User: The target is the tail assembly chaperone from Ferriphaselus, possibly just one domain of it.

Target sequence: MINGKTITLSGREFVAPPVNWATFKQFKVEFAQIQQGTWTPDFDVMGSIILQALQRNYPELTEAELGKLLDIANIGIAFSAVMNASGFEDRAPGEAPAAVSPSTGTN

Starting antibody Fv, heavy chain (HC) and light chain (LC), each numbered sequentially: VH: QVQLQESGPELVKPGASVKISCKASGYSFTNSFMSWVKQSNGKSLEWIGIIFPRNGNINYNQKFKGKATLTVDQASSTAYMQLNSLTSEDSAVYYCVRLDMFWSQKAYWGQGTTLTVSS VL: DIVLTQSPSSIYASLGERVTLTCKASQDIQGFLNWFQQKPGKSPKTLIYRAVVLMDGVPSRFSGGGSGQDYSLTISSLEFEDIGIYYCLQAKNNRWTFGGGTRLEIK

Modelled complex:
């Protein structure tokens, strides 16, 4: 198991590792935009990056299975964990990672 | 805890310039965005622009290009907005607003800086 | 630019009443929407980010909903301290736009 950030998606726990070189190359434009602060977020891109990172630790995880676990409320936290593990995001002292659960207090 | 401390109220004459500061604490200054917002008459909200402190990249609202200049000082975790060629139409409350990250987009508001342009 | 249209422009409601505000985007914003409240003479306070996620310390009577182009804010039981103006904000592409606001008053 590759070291990474622990996340919980719809009640299921994962260790989110860094993206590998293949994923970095595939999304090099998007990673460059993220680094430059010009990226426009896109759920399909985010979901694909999350899937490829998680598949490093969970090789049998499918796109369909992940699609049932991700939602509008938690996809940002999952993506943040992958980006943090990949060195694109630092935490300020005392700032805790947001606890992720599916939003159950909304419609 | 995220804190944004803006500089105090400004009373200035038409034609002058002013530089408003926003000192940030409680988060990674270089991994978040700083946006600036104008509020006129306690109602009308207008986005001025956004700066990425890591590299100083800026996206301006076209209306404010030439009026506003956004800068940062990473060493002091401070964002600045300079307003040029002031007129009475620039009298407003100006907010700095930290945007967490692209994908979470938590917005944290400063307390506001009141600018009064009067002859 | 992405136009946000809030409705209604004003609400007059009784204490304990369920109140719903809407915000319609001119294009799909994939839930990259904030709701914030501004009380007279005070700075804005974010209530909800990512369309559905409550900020810490926001009462659970507030909830967000919607997706795509159509979003809503609901107050399940109106309290006196809820008087103020509510705005939606989208920041999907690092070009922010605001709704025109909905003024909430007790009748």
């Amino acid at each position: 198991m590759i070291n990474g950030k622990t996340i919980t998606l719809s009640g299921r726990e994962f260790v989110a590792p860094p993206v590998n070189w293949a994923t970095f190359k595939q999304f090099k434009v998007e990673f460059a935009q993220i680094q430059q602060g010009t990226w426009t977020p896109d759920f399909d891109v985010m979901g694909s990056i999350i899937l490829q990172a998680l598949q490093r630790n969970y090789p049998e995880l499918t796109e369909a299975e992940l699609g049932k676990l991700l939602d509008i409320a938690n996809i940002g936290i999952a993506f943040s964990a992958v980006m943090n593990a990949s060195g694109f995001e630092d935490r300020a002292p005392g700032e805790a990672p947001a606890a992720v659960s599916p939003s159950t207090g909304t419609n | 805890q995220v804190q944004l401390q803006e500089s105090g109220p400004e009373l200035v004459k038409p034609g002058a310039s002013v530089k408003i500061s926003c000192k940030a604490s409680g988060y990674s200054f270089t991994n978040s965005f700083m946006s600036w917002v104008k509020q006129s008459n306690g109602k009308s909200l207008e986005w001025i622009g956004i700066i990425f402190p890591r590299n100083g990249n800026i996206n301006y609202n076209q209306k404010f290009k030439g009026k506003a200049t956004l800068t940062v000082d990473q060493a002091s975790s401070t964002a600045y907005m300079q307003l040029n060629s002031l007129t009475s139409e620039d009298s407003a409350v100006y907010y700095c607003v930290r945007l967490d990250m692209f994908w979470s987009q938590k917005a944290y508001w400063g307390q506001g800086t009141t600018l009064t342009v009067s002859s | 630019d992405i136009v946000l249209t809030q409705s209604p422009s004003s609400i007059y409601a009784s204490l304990g009443e369920r109140v719903t505000l809407t915000c319609k985007a001119s294009q799909d914003i994939q839930g990259f929407l904030n709701w914030f409240q501004q009380k007279p003479g005070k700075s804005p306070k974010t209530l909800i980010y990512r369309a559905v996620v409550l900020m810490d310390g926001v009462p659970s009577r507030f909830s967000g909903g919607g997706s795509g182009q159509d979003y809503s804010l609901t107050i399940s039981s109106l309290e006196f301290e809820d008087i103020g103006i509510y705005y939606c904000l989208q920041a999907k592409n690092n070009r922010w736009t605001f709704g025109g606001g909905t003024r909430l008053e007790i009748k």

Reply: Every structure and binding outcome here is predicted, and none is measured.

User: LC Arg50 lies against target Phe43 and hydrogen-bonds to the Ile72 backbone. What does LC R50E do?

Reply: It is predicted to be severely damaging. No reliable binding arrangement emerges. Glutamate cannot donate a hydrogen bond to a backbone carbonyl as arginine can, which may explain the loss.

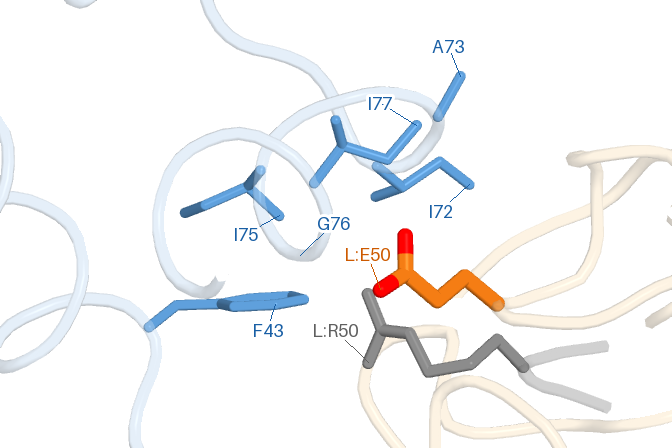
LC R50E near target Phe43, Ile72 and Ala73, with the old side chain gray, the new one orange and target residues blue. Dashes in these pictures mark polar contacts in a single prediction; a bond that most other predictions lack is treated as absent in the text.

User: HC Asn57 hydrogen-bonds to the backbone of target Gln36. How about HC N57D?

Reply: Predicted binding is much weaker, and the complex becomes uncertain. Aspartate keeps the shape but trades a donor for a negative charge, probably a poor match for that backbone.

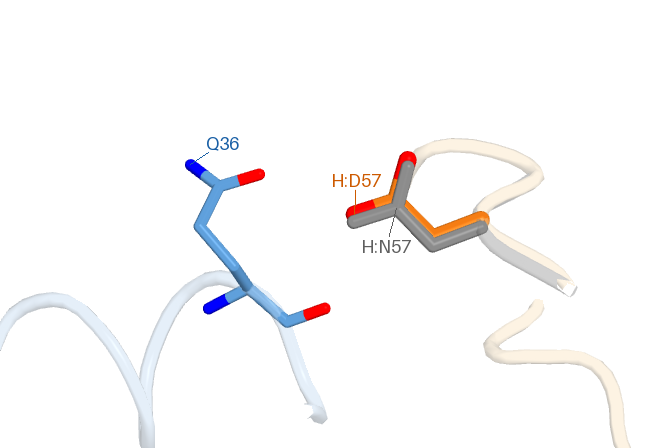
HC N57D overlaid on the earlier pose beside target Gln36.

User: And HC S28R + F33Q + M101W? HC Ser28 touches target Asp90, HC Phe33 covers target Gly37, and HC Met101 has no steady partner.

Reply: The calculation disfavors this mutant and cannot place it reliably. No single substitution can be blamed, so the starting design remains the incumbent without a clear explanation.

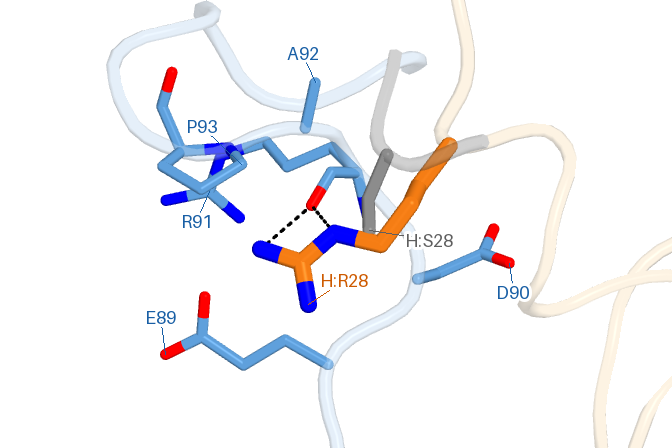
HC S28R near target Glu89, Asp90 and Arg91.

User: Take HC S28R + M101W + LC N94R, where LC Asn94 hydrogen-bonds to the backbone of target Gly37.

Reply: This combination is predicted to be advantageous and becomes the incumbent. HC Arg28 still touches target Asp90, and HC Trp101 finds no steady partner. LC Arg94 keeps the backbone bond while also lying along target Gly37 and Thr38. That extra coverage may help, though its contribution is not isolated.

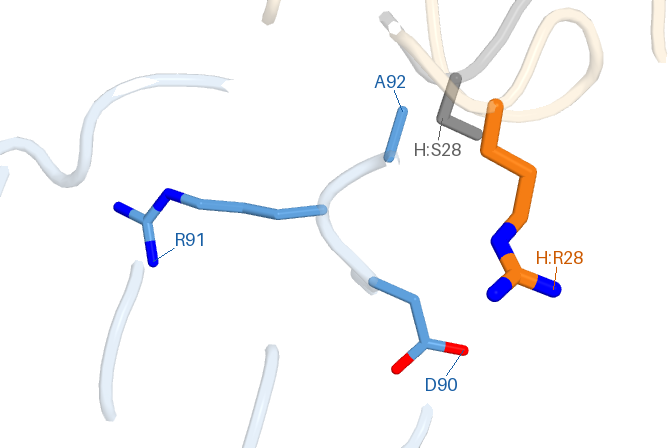
HC S28R beside target Asp90, Arg91 and Ala92.

User: What about HC N57I + W101K + W103L? HC Asn57 bonds to target Gln36, HC Trp101 is unengaged, and HC Trp103 rests on target Ile34, Phe79 and Met83.

Reply: It is strongly disfavored by the calculation. HC Ile57 only grazes target Gln36 and Thr38, and HC Lys101 only grazes target Ile34 and Gln35. HC Leu103 meets target Ser80 and Asp90 instead of the hydrophobic patch. HC Phe102 picks up target Phe79, but LC Lys92 loses its bond to the target Pro41 backbone. Leucine may be too small to stand in for tryptophan.

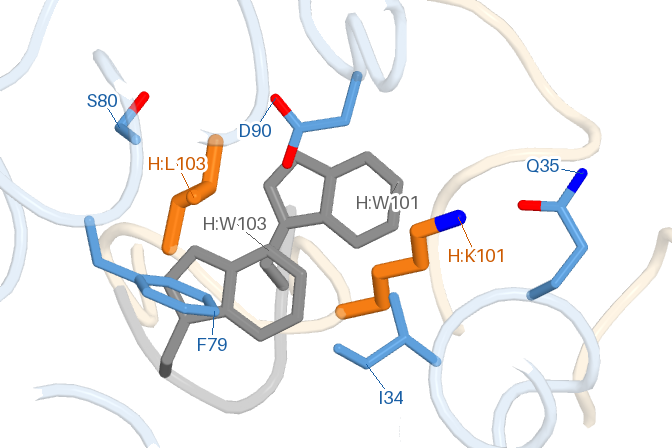
HC W103L and W101K, with the old binder overlaid on the new pose, near target Ile34, Phe79, Ser80 and Asp90.

User: How does HC F52L + R54Y + LC K92N fare? HC Phe52 covers target Gln36 and Gly37, HC Arg54 brushes target Gln35, and LC Lys92 bonds to the target Pro41 backbone.

Reply: Predicted binding falls sharply, leaving no trustworthy pose. Losing a flat ring over the glycine is one plausible cause, but either other substitution could contribute.

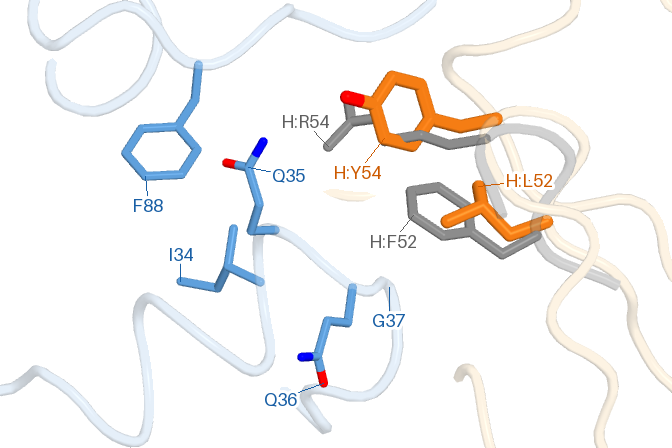
HC F52L and R54Y near target Gln35, Gln36 and Gly37.

User: What if HC N57G alone removes the side chain that bonds to target Gln36?

Reply: Predicted binding is weaker. HC Gly57 makes no lasting contact, and a new one between HC Trp101 and target Phe88 does not compensate. The penalty is milder than with aspartate, suggesting that losing the donor hurts here and adding negative charge hurts more.

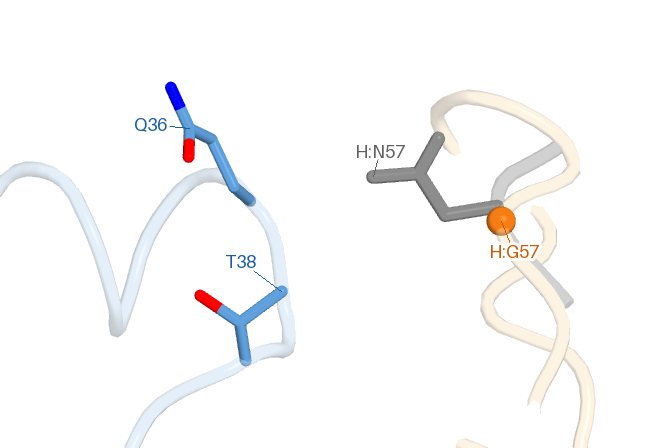
HC N57G near target Gln36 and Thr38.

User: And HC F52Q, replacing the ring over target Gln36 and Gly37?

Reply: The calculation heavily disfavors it and yields no dependable complex. This isolates HC Phe52 as important. Glycine leaves the backbone exposed, and a flat ring probably covers it better than a flexible polar chain.

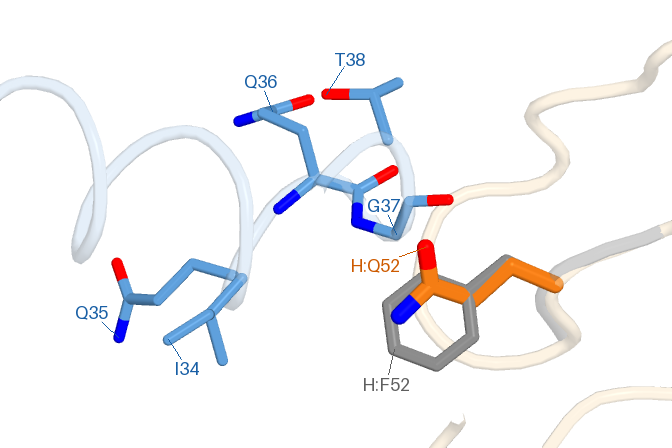
HC F52Q overlaid on the earlier pose near target Gln36 and Gly37.

User: Consider HC G26W + F33Q + W101R. HC Gly26 skims target Pro93, HC Phe33 covers target Gly37, and HC Trp101 lacks a steady partner.

Reply: Predicted binding is stronger, making this the incumbent. HC Gln33 hydrogen-bonds to the target Gly37 backbone. HC Arg101 bonds to the target Glu89 backbone and forms a salt bridge with Asp90, while HC Trp26 only skims target Pro97 and Ala98.

The pose shifts, costing HC Asn57 its bond to target Gln36 and LC Phe32 its contact with target Phe43. The new polar pairings plausibly outweigh these losses. F33Q also appeared in a disfavored mutant, so context seems to matter.

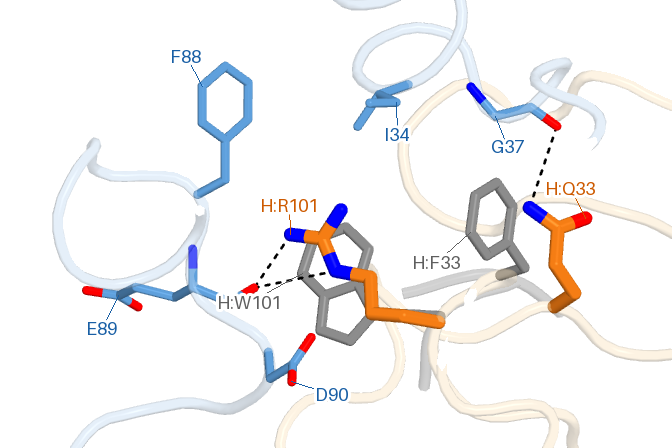
HC W101R and F33Q near target Gly37, Glu89 and Asp90.

User: What about HC R28G + Q33T + F102Y? HC Arg28 now touches target Ala92, HC Gln33 bonds to target Gly37, and HC Phe102 rests on target Gly37, Trp39 and Pro41.

Reply: The set is predicted to be tolerated, with essentially no change, so the incumbent stays. In a shifted pose, HC Gly28 brushes target Arg91 and HC Thr33 has no steady contact. HC Tyr102 keeps the ring's contacts and adds a hydrogen bond to the target Ile34 backbone, perhaps offsetting the lost bond.

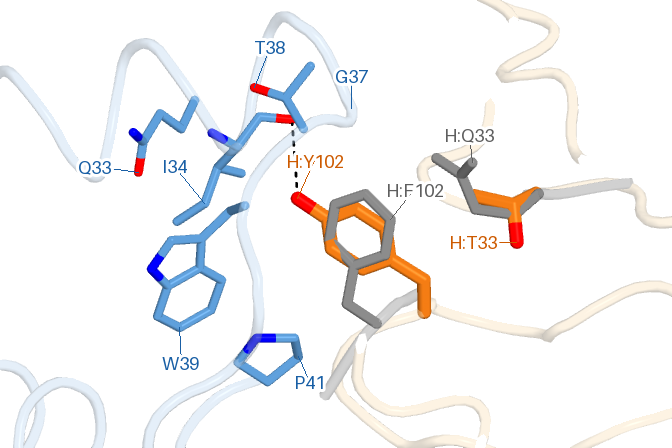
HC F102Y and Q33T near target Ile34, Gly37, Trp39 and Pro41.

User: And HC Y27T + R54H + LC R94A? HC Tyr27 lies against target Arg91, HC Arg54 grazes target Gln35, and LC Arg94 bonds to target Gly37 and covers Thr38.

Reply: This mutant is predicted to be highly damaging, and its placement is unresolved. Alanine cannot reproduce the reach or hydrogen bonding of LC Arg94, a possible cause that cannot be separated from the HC substitutions.

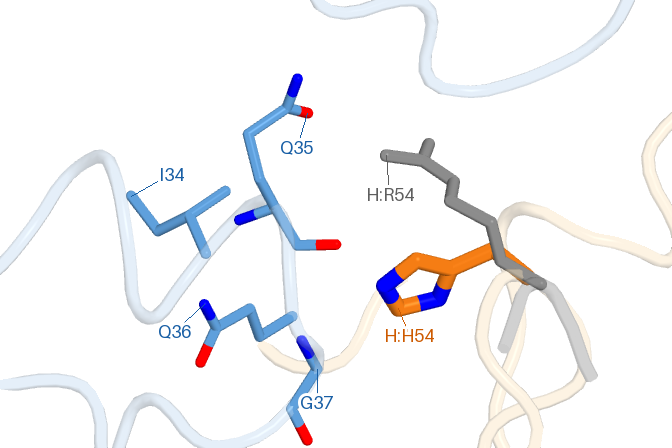
HC R54H overlaid on the earlier pose near target Gln35 and Gln36.

User: How about HC F52W + F102W + LC R50Y? HC Phe52 and HC Phe102 both touch target Gly37, and LC Arg50 bonds to the backbone of target Ile72 and Ala73.

Reply: The calculation disfavors it. The pose moves, with HC Trp52 spanning target Gln35 to Gly37 and HC Trp102 meeting target Ile34 and Trp39 but leaving Gly37 and Pro41. LC Tyr50 touches target Phe43 and Ile72 without the backbone bonds.

HC Asn57 and LC Phe32 regain their earlier contacts, while LC Arg94 leaves target Thr38. The added aromatic bulk apparently cannot make up for the lost bonds and altered fit.

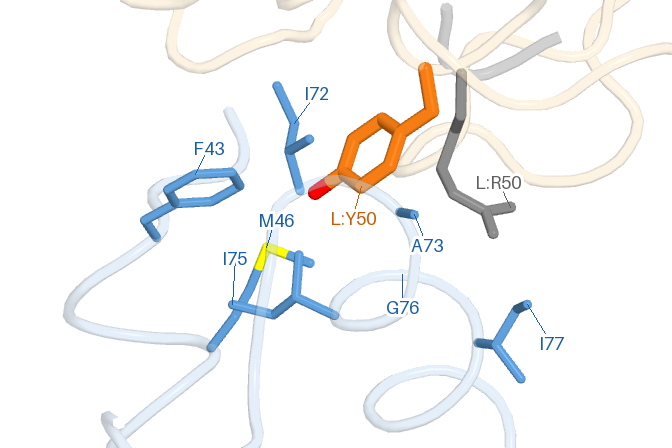
LC R50Y near target Phe43, Ile72 and Ala73.

User: What does HC Y27D do alone, replacing the ring against target Arg91?

Reply: It is favored by the calculation and becomes the incumbent. HC Asp27 touches target Ala92 and shows no salt bridge with Arg91. The gain belongs to this substitution, but its contacts do not explain it.

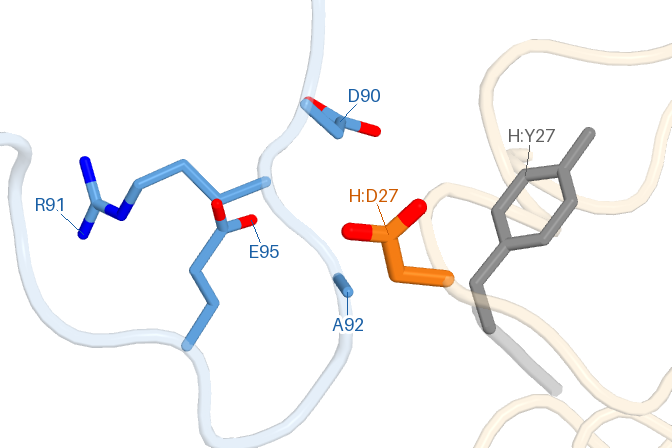
HC Y27D near target Arg91 and Ala92.

User: Take HC F52N + W103L + LC R94H. HC Phe52 covers target Gln36 and Gly37. HC Trp103 sits among target Pro41, Met46, Phe79 and Met83 and bonds to Ser80. LC Arg94 engages target Gly37 and Thr38.

Reply: Predicted binding is far weaker, with no credible arrangement. Both HC substitutions remove aromatic surface, and leucine also lacks tryptophan's hydrogen-bond donor. Given the F52Q result, HC position 52 alone might account for the drop.

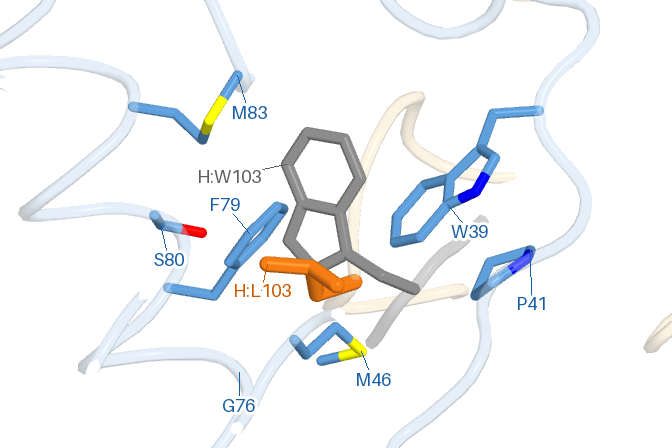
HC W103L near target Pro41, Met46, Phe79, Ser80 and Met83.

User: And HC R28S + R101M + LC Q30K? HC Arg28 skims target Asp90, Ala92 and Glu95. HC Arg101 now touches target Ser80 and salt-bridges to Glu89. LC Gln30 touches target Asp42 and bonds to the Phe43 backbone.

Reply: The prediction is of major damage, and the pose is undetermined. Methionine cannot keep the salt bridge, and lysine may not preserve the LC backbone bond. Either seems a likelier cause than HC R28S, since glycine there was part of a tolerated mutant.

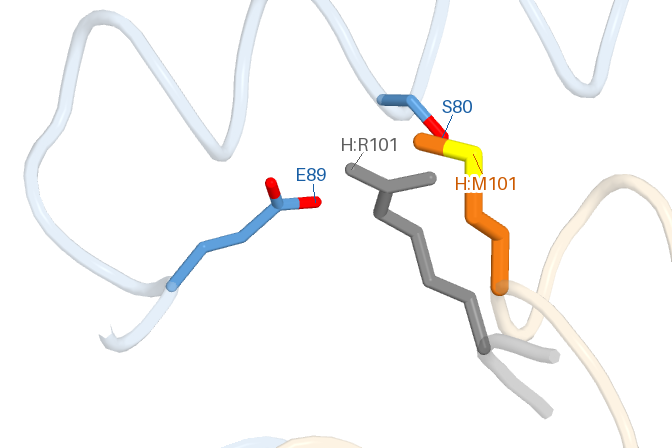
HC R101M overlaid on the earlier pose near target Ser80 and Glu89.

User: What about HC D27Q + LC F32W + R94H? HC Asp27 touches target Ala92, LC Phe32 rests on target Pro41, and LC Arg94 engages target Gly37 and Thr38.

Reply: This one is strongly disfavored, and the calculation settles on no convincing complex. Histidine may fall short of arginine's reach, or tryptophan may crowd the proline. Every mutant replacing LC Arg94 fares badly, but always alongside other substitutions.

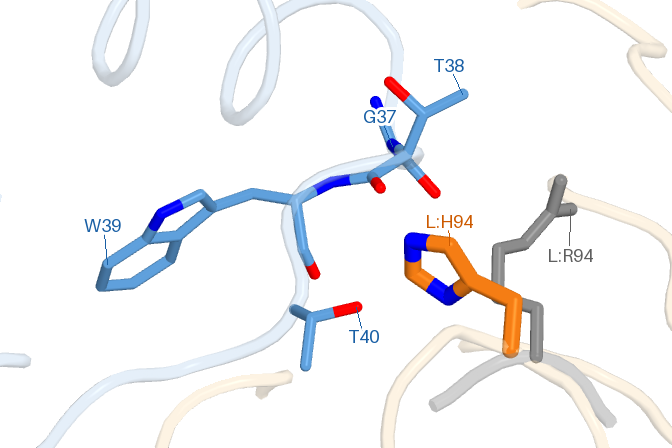
LC R94H overlaid on the earlier pose near target Gly37 and Thr38.

User: LC Asn93 only brushes target Thr40. What happens with LC N93L?

Reply: Predicted binding is weaker. LC Leu93 makes the same glancing contact, so the contacts offer no explanation. Asparagine might support the loop's shape.

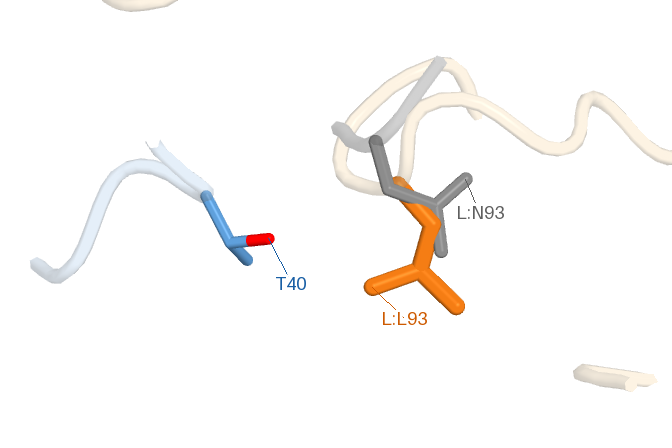
LC N93L beside target Thr40.

User: Which design comes out best overall?

Reply: The mutant carrying HC G26W + Y27D + S28R + F33Q + M101R + LC N94R has a confidently modelled interface and far stronger predicted binding than the start.

Its sequence is: VH: QVQLQESGPELVKPGASVKISCKASWDRFTNSQMSWVKQSNGKSLEWIGIIFPRNGNINYNQKFKGKATLTVDQASSTAYMQLNSLTSEDSAVYYCVRLDRFWSQKAYWGQGTTLTVSS VL: DIVLTQSPSSIYASLGERVTLTCKASQDIQGFLNWFQQKPGKSPKTLIYRAVVLMDGVPSRFSGGGSGQDYSLTISSLEFEDIGIYYCLQAKNRRWTFGGGTRLEIK

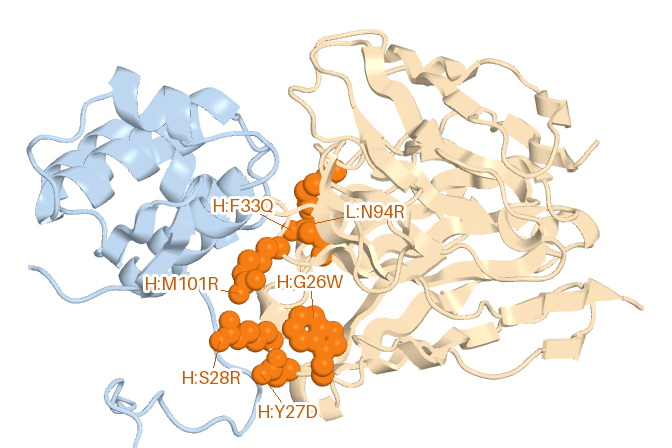
The final complex, with the target pale blue, the binder pale orange and side chains that differ from the start as orange spheres.

User: What does this target want from a binder?

Reply: The predictions favor an aromatic core. HC Trp103 sits against target Met46, Phe79 and Met83 and bonds to Ser80. HC Phe52 covers target Gln36 and Gly37, while HC Phe102 and LC Phe32 meet target Pro41. Tyrosine at HC 102 appears acceptable in combination.

Around that core, they favor hydrogen-bond donors for exposed target backbone: HC Asn55 at Gln36, HC Gln33 and LC Arg94 at Gly37, LC Lys92 at Pro41, LC Gln30 at Phe43, and LC Arg50 at Ile72 and Ala73. The target's acidic Glu89 and Asp90 pair with HC Arg101 and HC Arg54, respectively. Aspartate is preferred over tyrosine at HC 27, for unclear reasons.

The clearest things to avoid, by the predictions, are acids at LC 50 or HC 57, glycine at HC 57, loss of the ring at HC 52, and leucine at LC 93. Shrinking HC Trp103, replacing HC Arg101 or LC Arg94, and enlarging the interface phenylalanines are also disfavored, though only as parts of combined substitutions.